Substitutions in a minibinder against a Rieske protein

A loop histidine, wedged in sequence between a phenylalanine and a short strand, is the landmark of this site on a Rieske 2Fe-2S domain-containing protein from Planctomycetota. The binder is a 64-residue miniprotein that meets the site with two helices.

Target sequence: MPRSREPHPETRDMPQWTDAGPADDLPEGQRRCTQLAGKPVILFRQDGELRAIQNICPHAGLPLEDGELRGRVLTCPFHGYSYDIATGRNVDFPHEEPPVRTYPVRVEGERIKVNLQPDQAEP

Starting binder: NYEDIYDPQYSEEENKVLYEIYLYIVRLLKKKKGIKKPTRRQERRVRRQARRNLRRYVRWVRRQ

Computed backbone of the complex, before any changes:
């Protein structure tokens, strides 16, 4: 007999956990650039942690996928601004400039799941 | 400043991106050097960098 679980009211309103592929297919120090539910996403495995960010620099909508990663700091290849991939924070202008969008990520079974907020109004 | 960086071999939309890249590089330069205005040599270097980065962006768009 199949068992079903009632979703919490909070999950009904907000999170959309999207399958982002096999966890074993993203080794330490590598990234995966993909589209998840129509959103451009970069996945990283760094220091054993999985992280997900939007593949869009907050400046001019430029892609971040070819940026150099040194530790936790990703540098935009077009204007040189840098971001902490764990928090999204702009490390050059932390109080003046918007962060890059980050997404919650977890492993369920052998799959990476990313929480892409439903109906995310972007300014 | 826009006239100084404008490149007629690129479209109007591409030139808007070029100008935005330039403005962001200038702002980062000002912060890192602690200056209010770039020198003439710094301006030339930033324009060259911005144009190089635009070519990189255009190549990326074409691969999509």
């Amino acid at each position: 007999m199949p068992r079903s679980r009632e979703p919490h009211p909070e999950t009904r309103d907000m999170p959309q956990w999207t399958d982002a592929g096999p966890a074993d297919d993203l080794p330490e120090g590598q990234r995966r650039c993909t589209q998840l539910a129509g959103k451009p996403v970069i996945l990283f495995r760094q220091d054993g942690e999985l992280r997900a960010i939007q593949n869009i620099c907050p400046h001019a909508g430029l892609p971040l996928e070819d940026g150099e990663l040194r530790g936790r700091v990703l540098t935009c290849p077009f204007h040189g601004y840098s971001y902490d991939i764990a928090t999204g924070r702009n490390v050059d202008f932390p109080h003046e400039e918007p962060p890059v969008r980050t997404y919650p990520v977890r492993v369920e079974g052998e799959r990476i799941k990313v929480n892409l907020q439903p109906d995310q109004a972007e300014p | 400043n826009y006239e100084d960086i404008y490149d007629p071999q690129y479209s109007e939309e591409e030139n808007k991106v070029l100008y935005e890249i330039y403005l962001y590089i200038v702002r980062l330069l000002k912060k890192k050097k602690g200056i209010k205005k770039p020198t003439r040599r710094q301006e030339r270097r930033v324009r060259r960098q911005a144009r190089r980065n635009l070519r990189r962006y255009v190549r990326w768009v074409r691969r999509q």

The landmark is the target's H79. Binder helix 1 runs past it, from the target's H59 and A60 over the G80–Y81 strand to a loop carrying D92, F93 and E97. Helix 2 covers the target's L62, P63, P77 and F78.

All structures and outcomes here are computed predictions, not measurements. Each step makes one substitution in the binder and compares the result with the reference, the best design so far.

Step 1. The binder carrying L54H, in helix 2, is predicted to underperform the starting design. Neither leucine nor histidine makes steady contact with the target, so the effect is presumably indirect, perhaps through poorer helix packing by the more polar residue. Among other changes, binder E20, I25 and Y57 lose their contacts with target A60, H79 and P63, respectively. L54 stays.

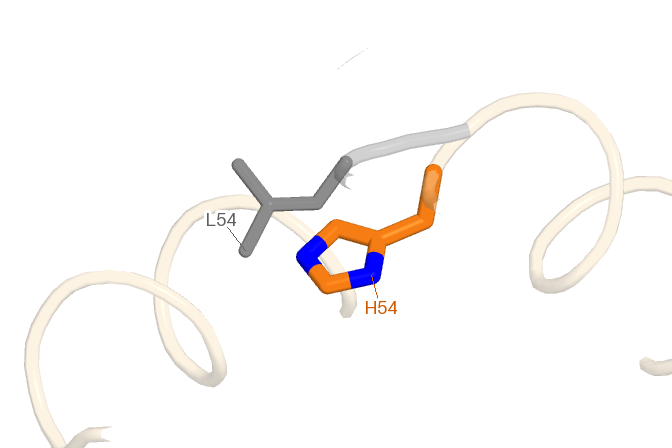
L54H, with the old side chain in gray and the new one in orange; target residues, blue in these close-ups, are too distant to be drawn here. Here and below, any dashes link polar atoms that lie close in one sampled model; a bond that most other predictions lack is treated as absent in the text.

Step 2. I25M, in helix 1, is predicted to improve binding greatly. Both side chains pack against the target's H79, but methionine is longer, unbranched and more flexible, and may settle against the ring more comfortably. Binder R27 also gains a hydrogen bond to target Y81, and binder K32 comes to rest on target F93. This design becomes the reference.

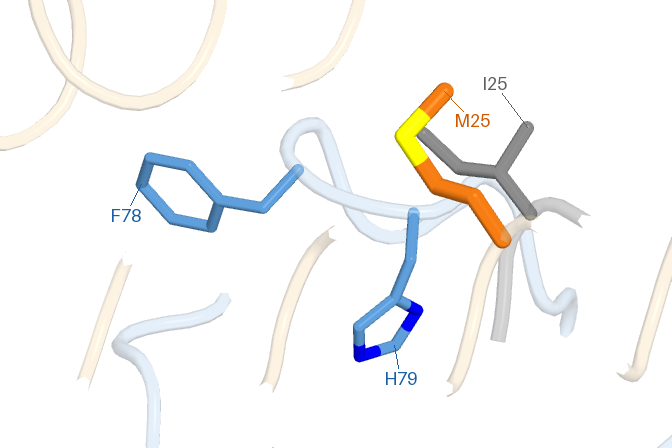
I25M beside target F78 and H79.

Step 3. Where R56F is made in helix 2, predicted affinity drops sharply. In the reference, the arginine hydrogen-bonds to the backbone of target D66 and lies against P77 and F78. Phenylalanine touches D66 and P77, but cannot donate that bond and leaves F78. Across the interface, binder K31 loses its salt bridge to target E96, so the cost may not be purely local. R56 is retained.

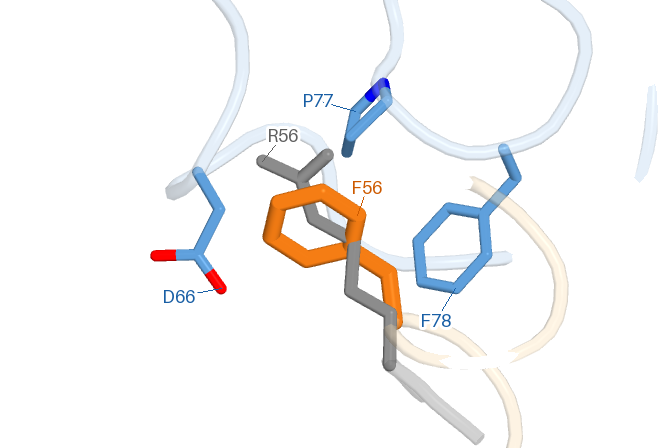
R56F with target D66, P77 and F78.

Step 4. The model says Y57R severely weakens the interface. This helix 2 tyrosine rests on the target's L62, P63 and F78, a nonpolar patch well suited to an aromatic ring. With arginine, no reliable binding pose emerges, so there are no new contacts to interpret. A flexible, charged side chain is plausibly a poor cover for this patch. Y57 stays.

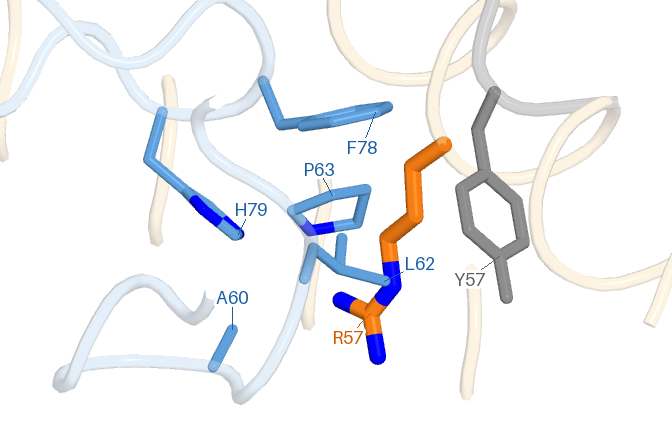
Y57R with target A60, L62, P63, F78 and H79.

Step 5. With R56K, the binder is predicted to fall far short of the reference. Lysine keeps the positive charge and the contact with target F78, but loses P77 and the bond to the D66 backbone. Binder K31 also gives up its salt bridges to target E96 and E97. Charge alone evidently does not reproduce what arginine does in this design, and the substitution is dropped.

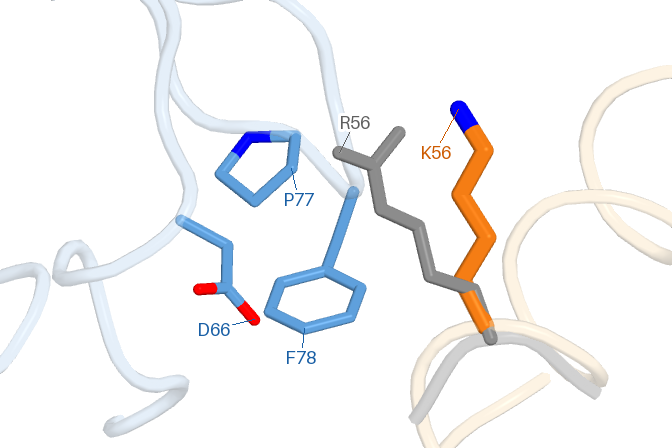
R56K with target D66, P77 and F78.

Step 6. K31R, in helix 1, is predicted to weaken binding. The lysine lies against target F93 and pairs with both E96 and E97. Arginine keeps F93 and E96 but trades E97 for a hydrogen bond to the D92 backbone. Nearby, binder R27 and L28 lose their hydrogen bonds to target Y81, suggesting that the bulkier charged group unsettles its neighbours. K31 remains.

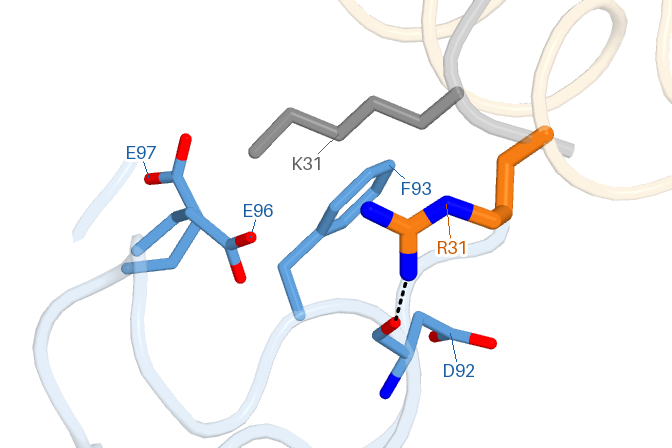
K31R with target D92, F93, E96 and E97.

Step 7. When N53Y is introduced in helix 2, modelled affinity falls steeply. The small asparagine touches target F78 and hydrogen-bonds to its backbone. Tyrosine spreads across P77, F78, H79 and G80 but loses that bond. The binder shifts, and its Y24 and M25 both come off target H79. The larger ring seems to win its contacts by displacing helix 1, and N53 is kept.

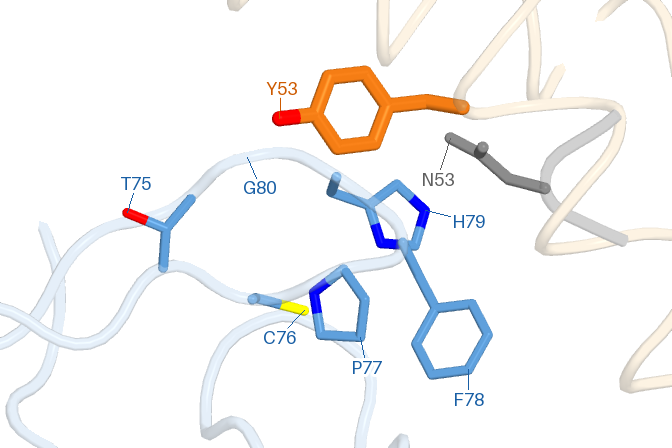
N53Y against the target loop, including P77, F78, H79 and G80.

Step 8. According to the model, L28V greatly weakens the interface. This helix 1 leucine sits on target G80, Y81 and F93, and its backbone hydrogen-bonds to Y81. Valine touches only D92 and F93, and the binder moves to a different pose, taking its M25 off target H79. The shorter side chain probably cannot reach the strand, where glycine leaves room for a close approach. L28 stays.

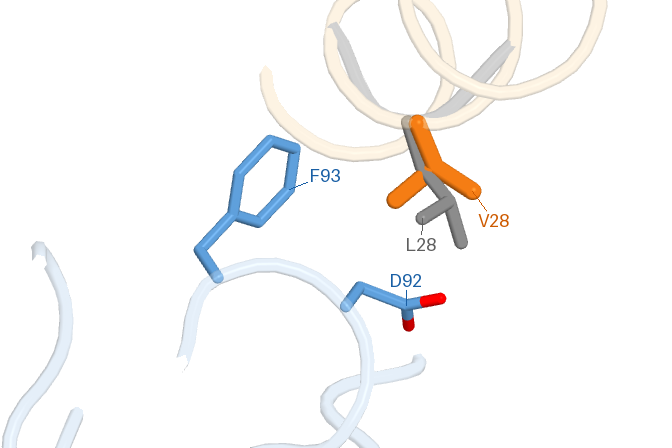
L28V with target D92 and F93, the old binder laid onto the new pose.

Step 9. The variant carrying Y57Q is predicted to bind much less well than the reference. Glutamine still touches target L62 and F78 and adds a hydrogen bond to H79, but it lets go of P63. The pose changes, and binder Y24 leaves target H59 and H79. Together with Y57R, this suggests that the patch favors a broad ring over a flexible polar side chain. Y57 is retained.

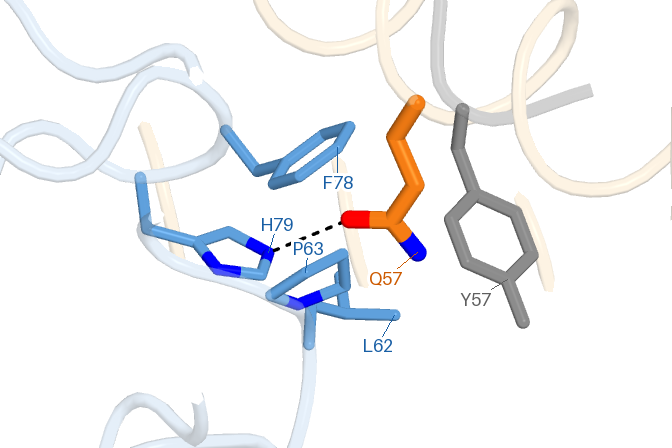
Y57Q with target L62, P63, F78 and H79.

Step 10. M25L is expected to weaken binding greatly. Methionine rests on target H79, whereas leucine has no stable target contact. The binder repositions, losing the bond from its R27 to target Y81 and the packing of its L28 on G80. Isoleucine, leucine and methionine are all nonpolar and similar in size, so the preference for methionine probably reflects shape and flexibility. M25 stays.

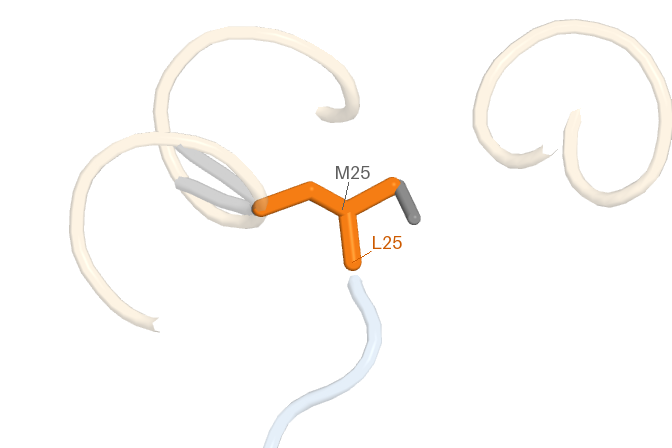
M25L, with the old binder laid onto the new pose and no target residue near enough to be drawn.

Step 11. Where Y24Q is made in helix 1, computed affinity drops a long way. The tyrosine lies against target H59, A60 and H79, and its backbone hydrogen-bonds to Y81. Glutamine still touches both histidines and bonds to Y81 through its side chain, but loses A60. Binder M25 also comes off target H79. The amide apparently offers too little in exchange for the ring, and the reference is unchanged.

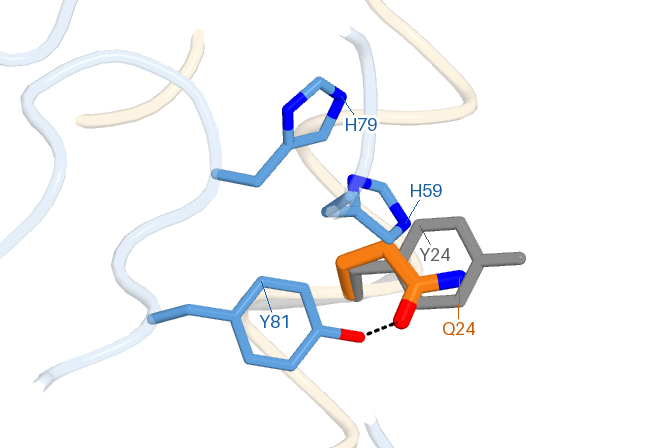
Y24Q with target H59, H79 and Y81, the old binder laid onto the new pose.

Step 12. The model says E20Q weakens the interface. This helix 1 glutamate packs against target A60, which glutamine only grazes. Binder R27 and L28 also lose their hydrogen bonds to target Y81. The two side chains are nearly the same shape, so the negative charge may matter, although no salt bridge to the target explains why. E20 is kept.

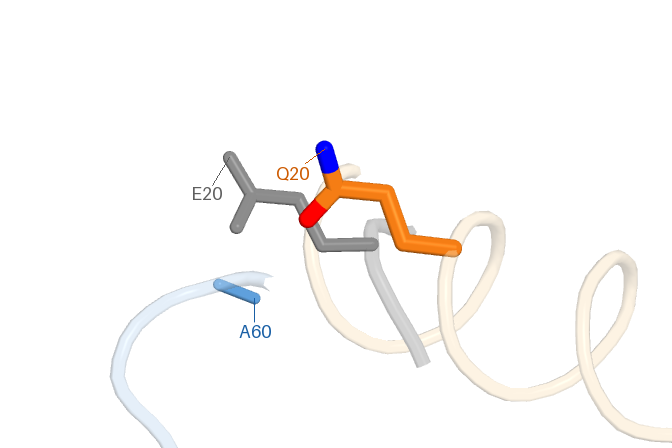
E20Q beside target A60.

Step 13. Carrying Y24D, the binder is predicted to outperform the reference. Aspartate gives up the tyrosine's packing on target H59 and A60, but hydrogen-bonds to H59 and Y81 while lying against H79 and Y81. Binder I21 now touches target H79, and binder M25 no longer does. Glutamine also lost that M25 contact but formed no bond to H59, so a short, charged acceptor that bridges H59 and Y81 may be what counts. This design, with M25 and D24, becomes the reference.

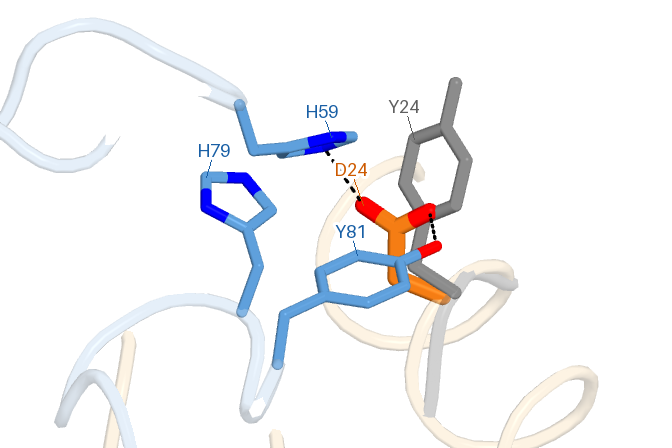
Y24D with target H59, H79 and Y81, the old binder laid onto the new pose.

Step 14. R56F, now made alongside D24, has no appreciable effect on predicted binding. In this reference, the arginine forms a salt bridge with target D66 and rests on P77 and F78. Phenylalanine loses the bridge but packs on all three, including the F78 it left in step 3. That packing may offset the loss. The same substitution can thus fare differently after a change on the other helix. With no gain, R56 stays.

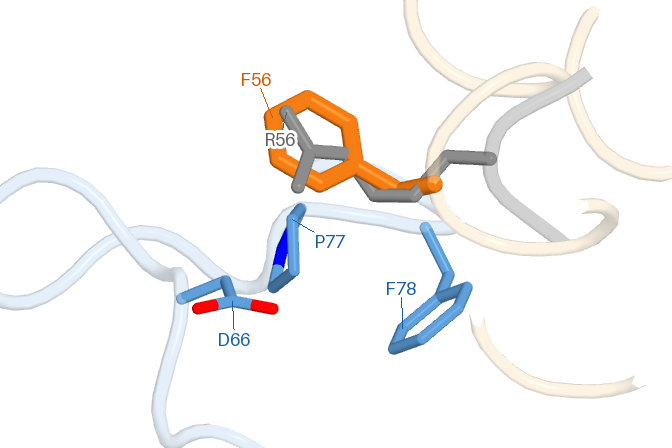
R56F in the D24 design, with target D66, P77 and F78.

Step 15. Where N1G is made, predicted affinity is essentially preserved. This position begins the binder's N-terminal loop, and neither asparagine nor glycine holds any lasting contact with the target. No contacts change elsewhere, as might be expected when a side chain is removed from a chain end outside the interface. The substitution is not carried forward.

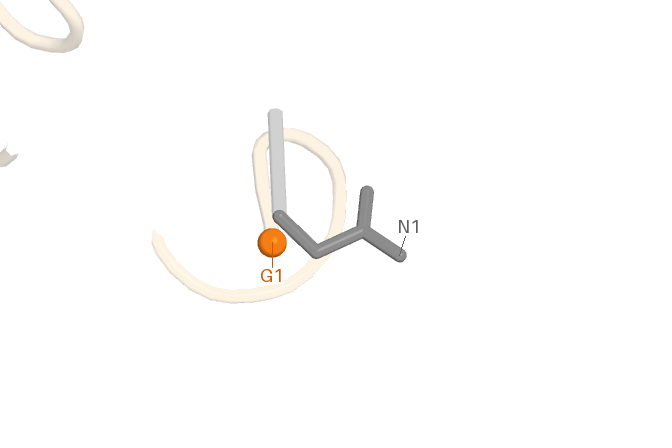
N1G, with no target residue close enough to be drawn.

Step 16. The model indicates that R27Y severely weakens the interface. This helix 1 arginine does three jobs on the target: it hydrogen-bonds to Y81, lies against F93 and forms a salt bridge with E97. With tyrosine, the binder has no dependable predicted pose. A rigid, uncharged ring probably cannot serve all three partners, although there are no trustworthy new contacts to confirm this. R27 remains.

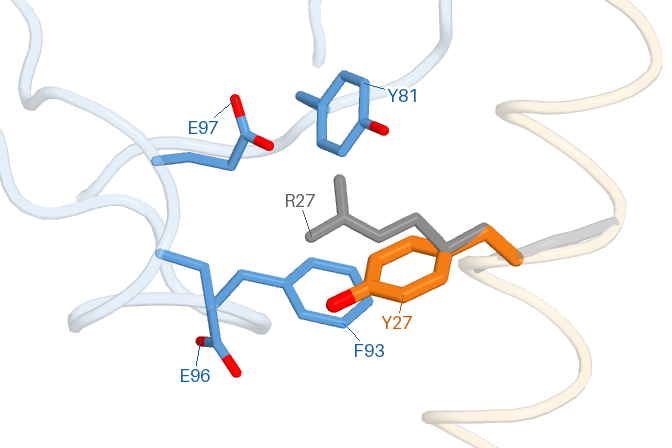
R27Y with target Y81, F93, E96 and E97, the variant laid onto the earlier design's pose.

Step 17. The binder with R27L is predicted to trail the reference by a wide margin. Leucine keeps the packing on target F93 but can make neither the hydrogen bond to Y81 nor the salt bridge to E97. Binder K31 also comes away from target D92. Nonpolar contact alone seems insufficient here, which points to arginine's charged tip as the valuable part. R27 is again retained.

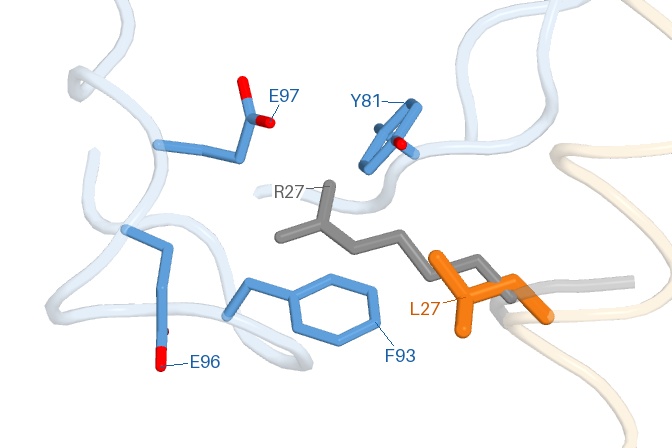
R27L with target Y81, F93, E96 and E97.

Step 18. R56L is predicted to leave binding about the same. Leucine drops the salt bridge to target D66 but keeps the packing on P77 and F78, with no changes elsewhere. The bridge therefore looks dispensable in this design. Every variant here that keeps both P77 and F78 holds its ground, while those that lose one do not, though the latter were all made before Y24D. The reference keeps R56.

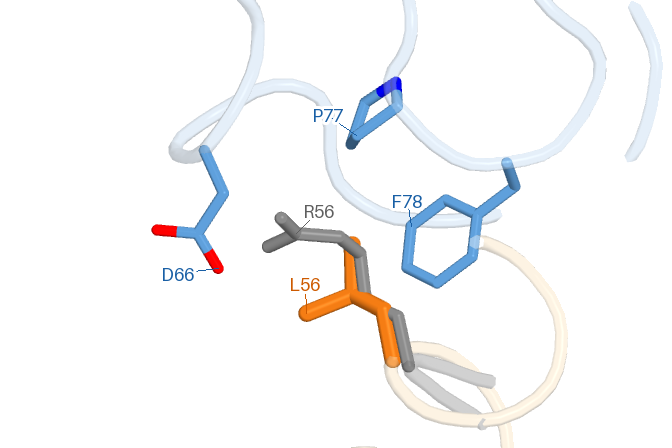
R56L with target D66, P77 and F78.

The best design overall is the one from step 13, carrying I25M+Y24D. It is predicted to bind far better than the starting design, and its interface is modelled with confidence.

Final binder: NYEDIYDPQYSEEENKVLYEIYLDMVRLLKKKKGIKKPTRRQERRVRRQARRNLRRYVRWVRRQ

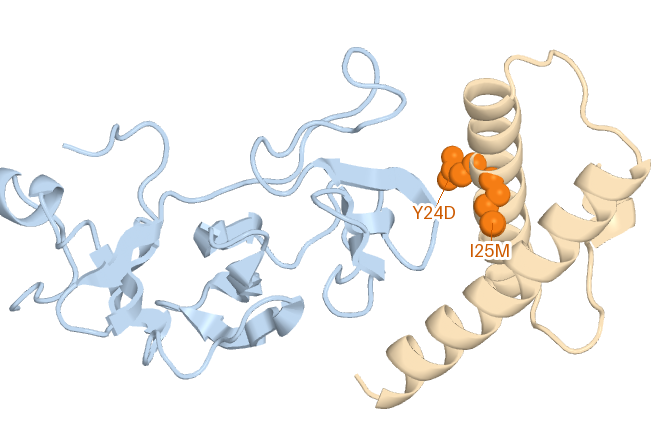
The final complex, with the target in pale blue, the binder in pale orange and the substituted side chains D24 and M25 as orange spheres.

On helix 1, the predictions favor a short acidic side chain at binder position 24, bonding to target H59 and Y81 and resting on H79. They favor arginine at 27 to link target Y81, F93 and E97, and leucine at 28 to cover G80, Y81, D92 and F93. Binder I21 adds packing on H79, while K31 and K32 meet the target's acidic D92 loop. Methionine at 25 and glutamate at 20 were preferred before Y24D, but neither has a steady target contact in the final design, and neither was retested there.

On helix 2, the predictions favor a small hydrogen-bonding residue at binder position 53 for the backbone of target F78, and tyrosine at 57 over L62 and F78. Binder W60, which was never varied, covers target L62 and P63. Once D24 is present, position 56 accepts arginine, phenylalanine or leucine, each resting on target P77 and F78.

The predictions argue against a large ring at binder position 53, flexible polar residues at 57, a shorter side chain at 28, loss of the charge at 27 and histidine at 54. They also warn against assuming that similar residues are interchangeable: K31R, M25L, E20Q and R56K all lower predicted binding in the design where they are tried.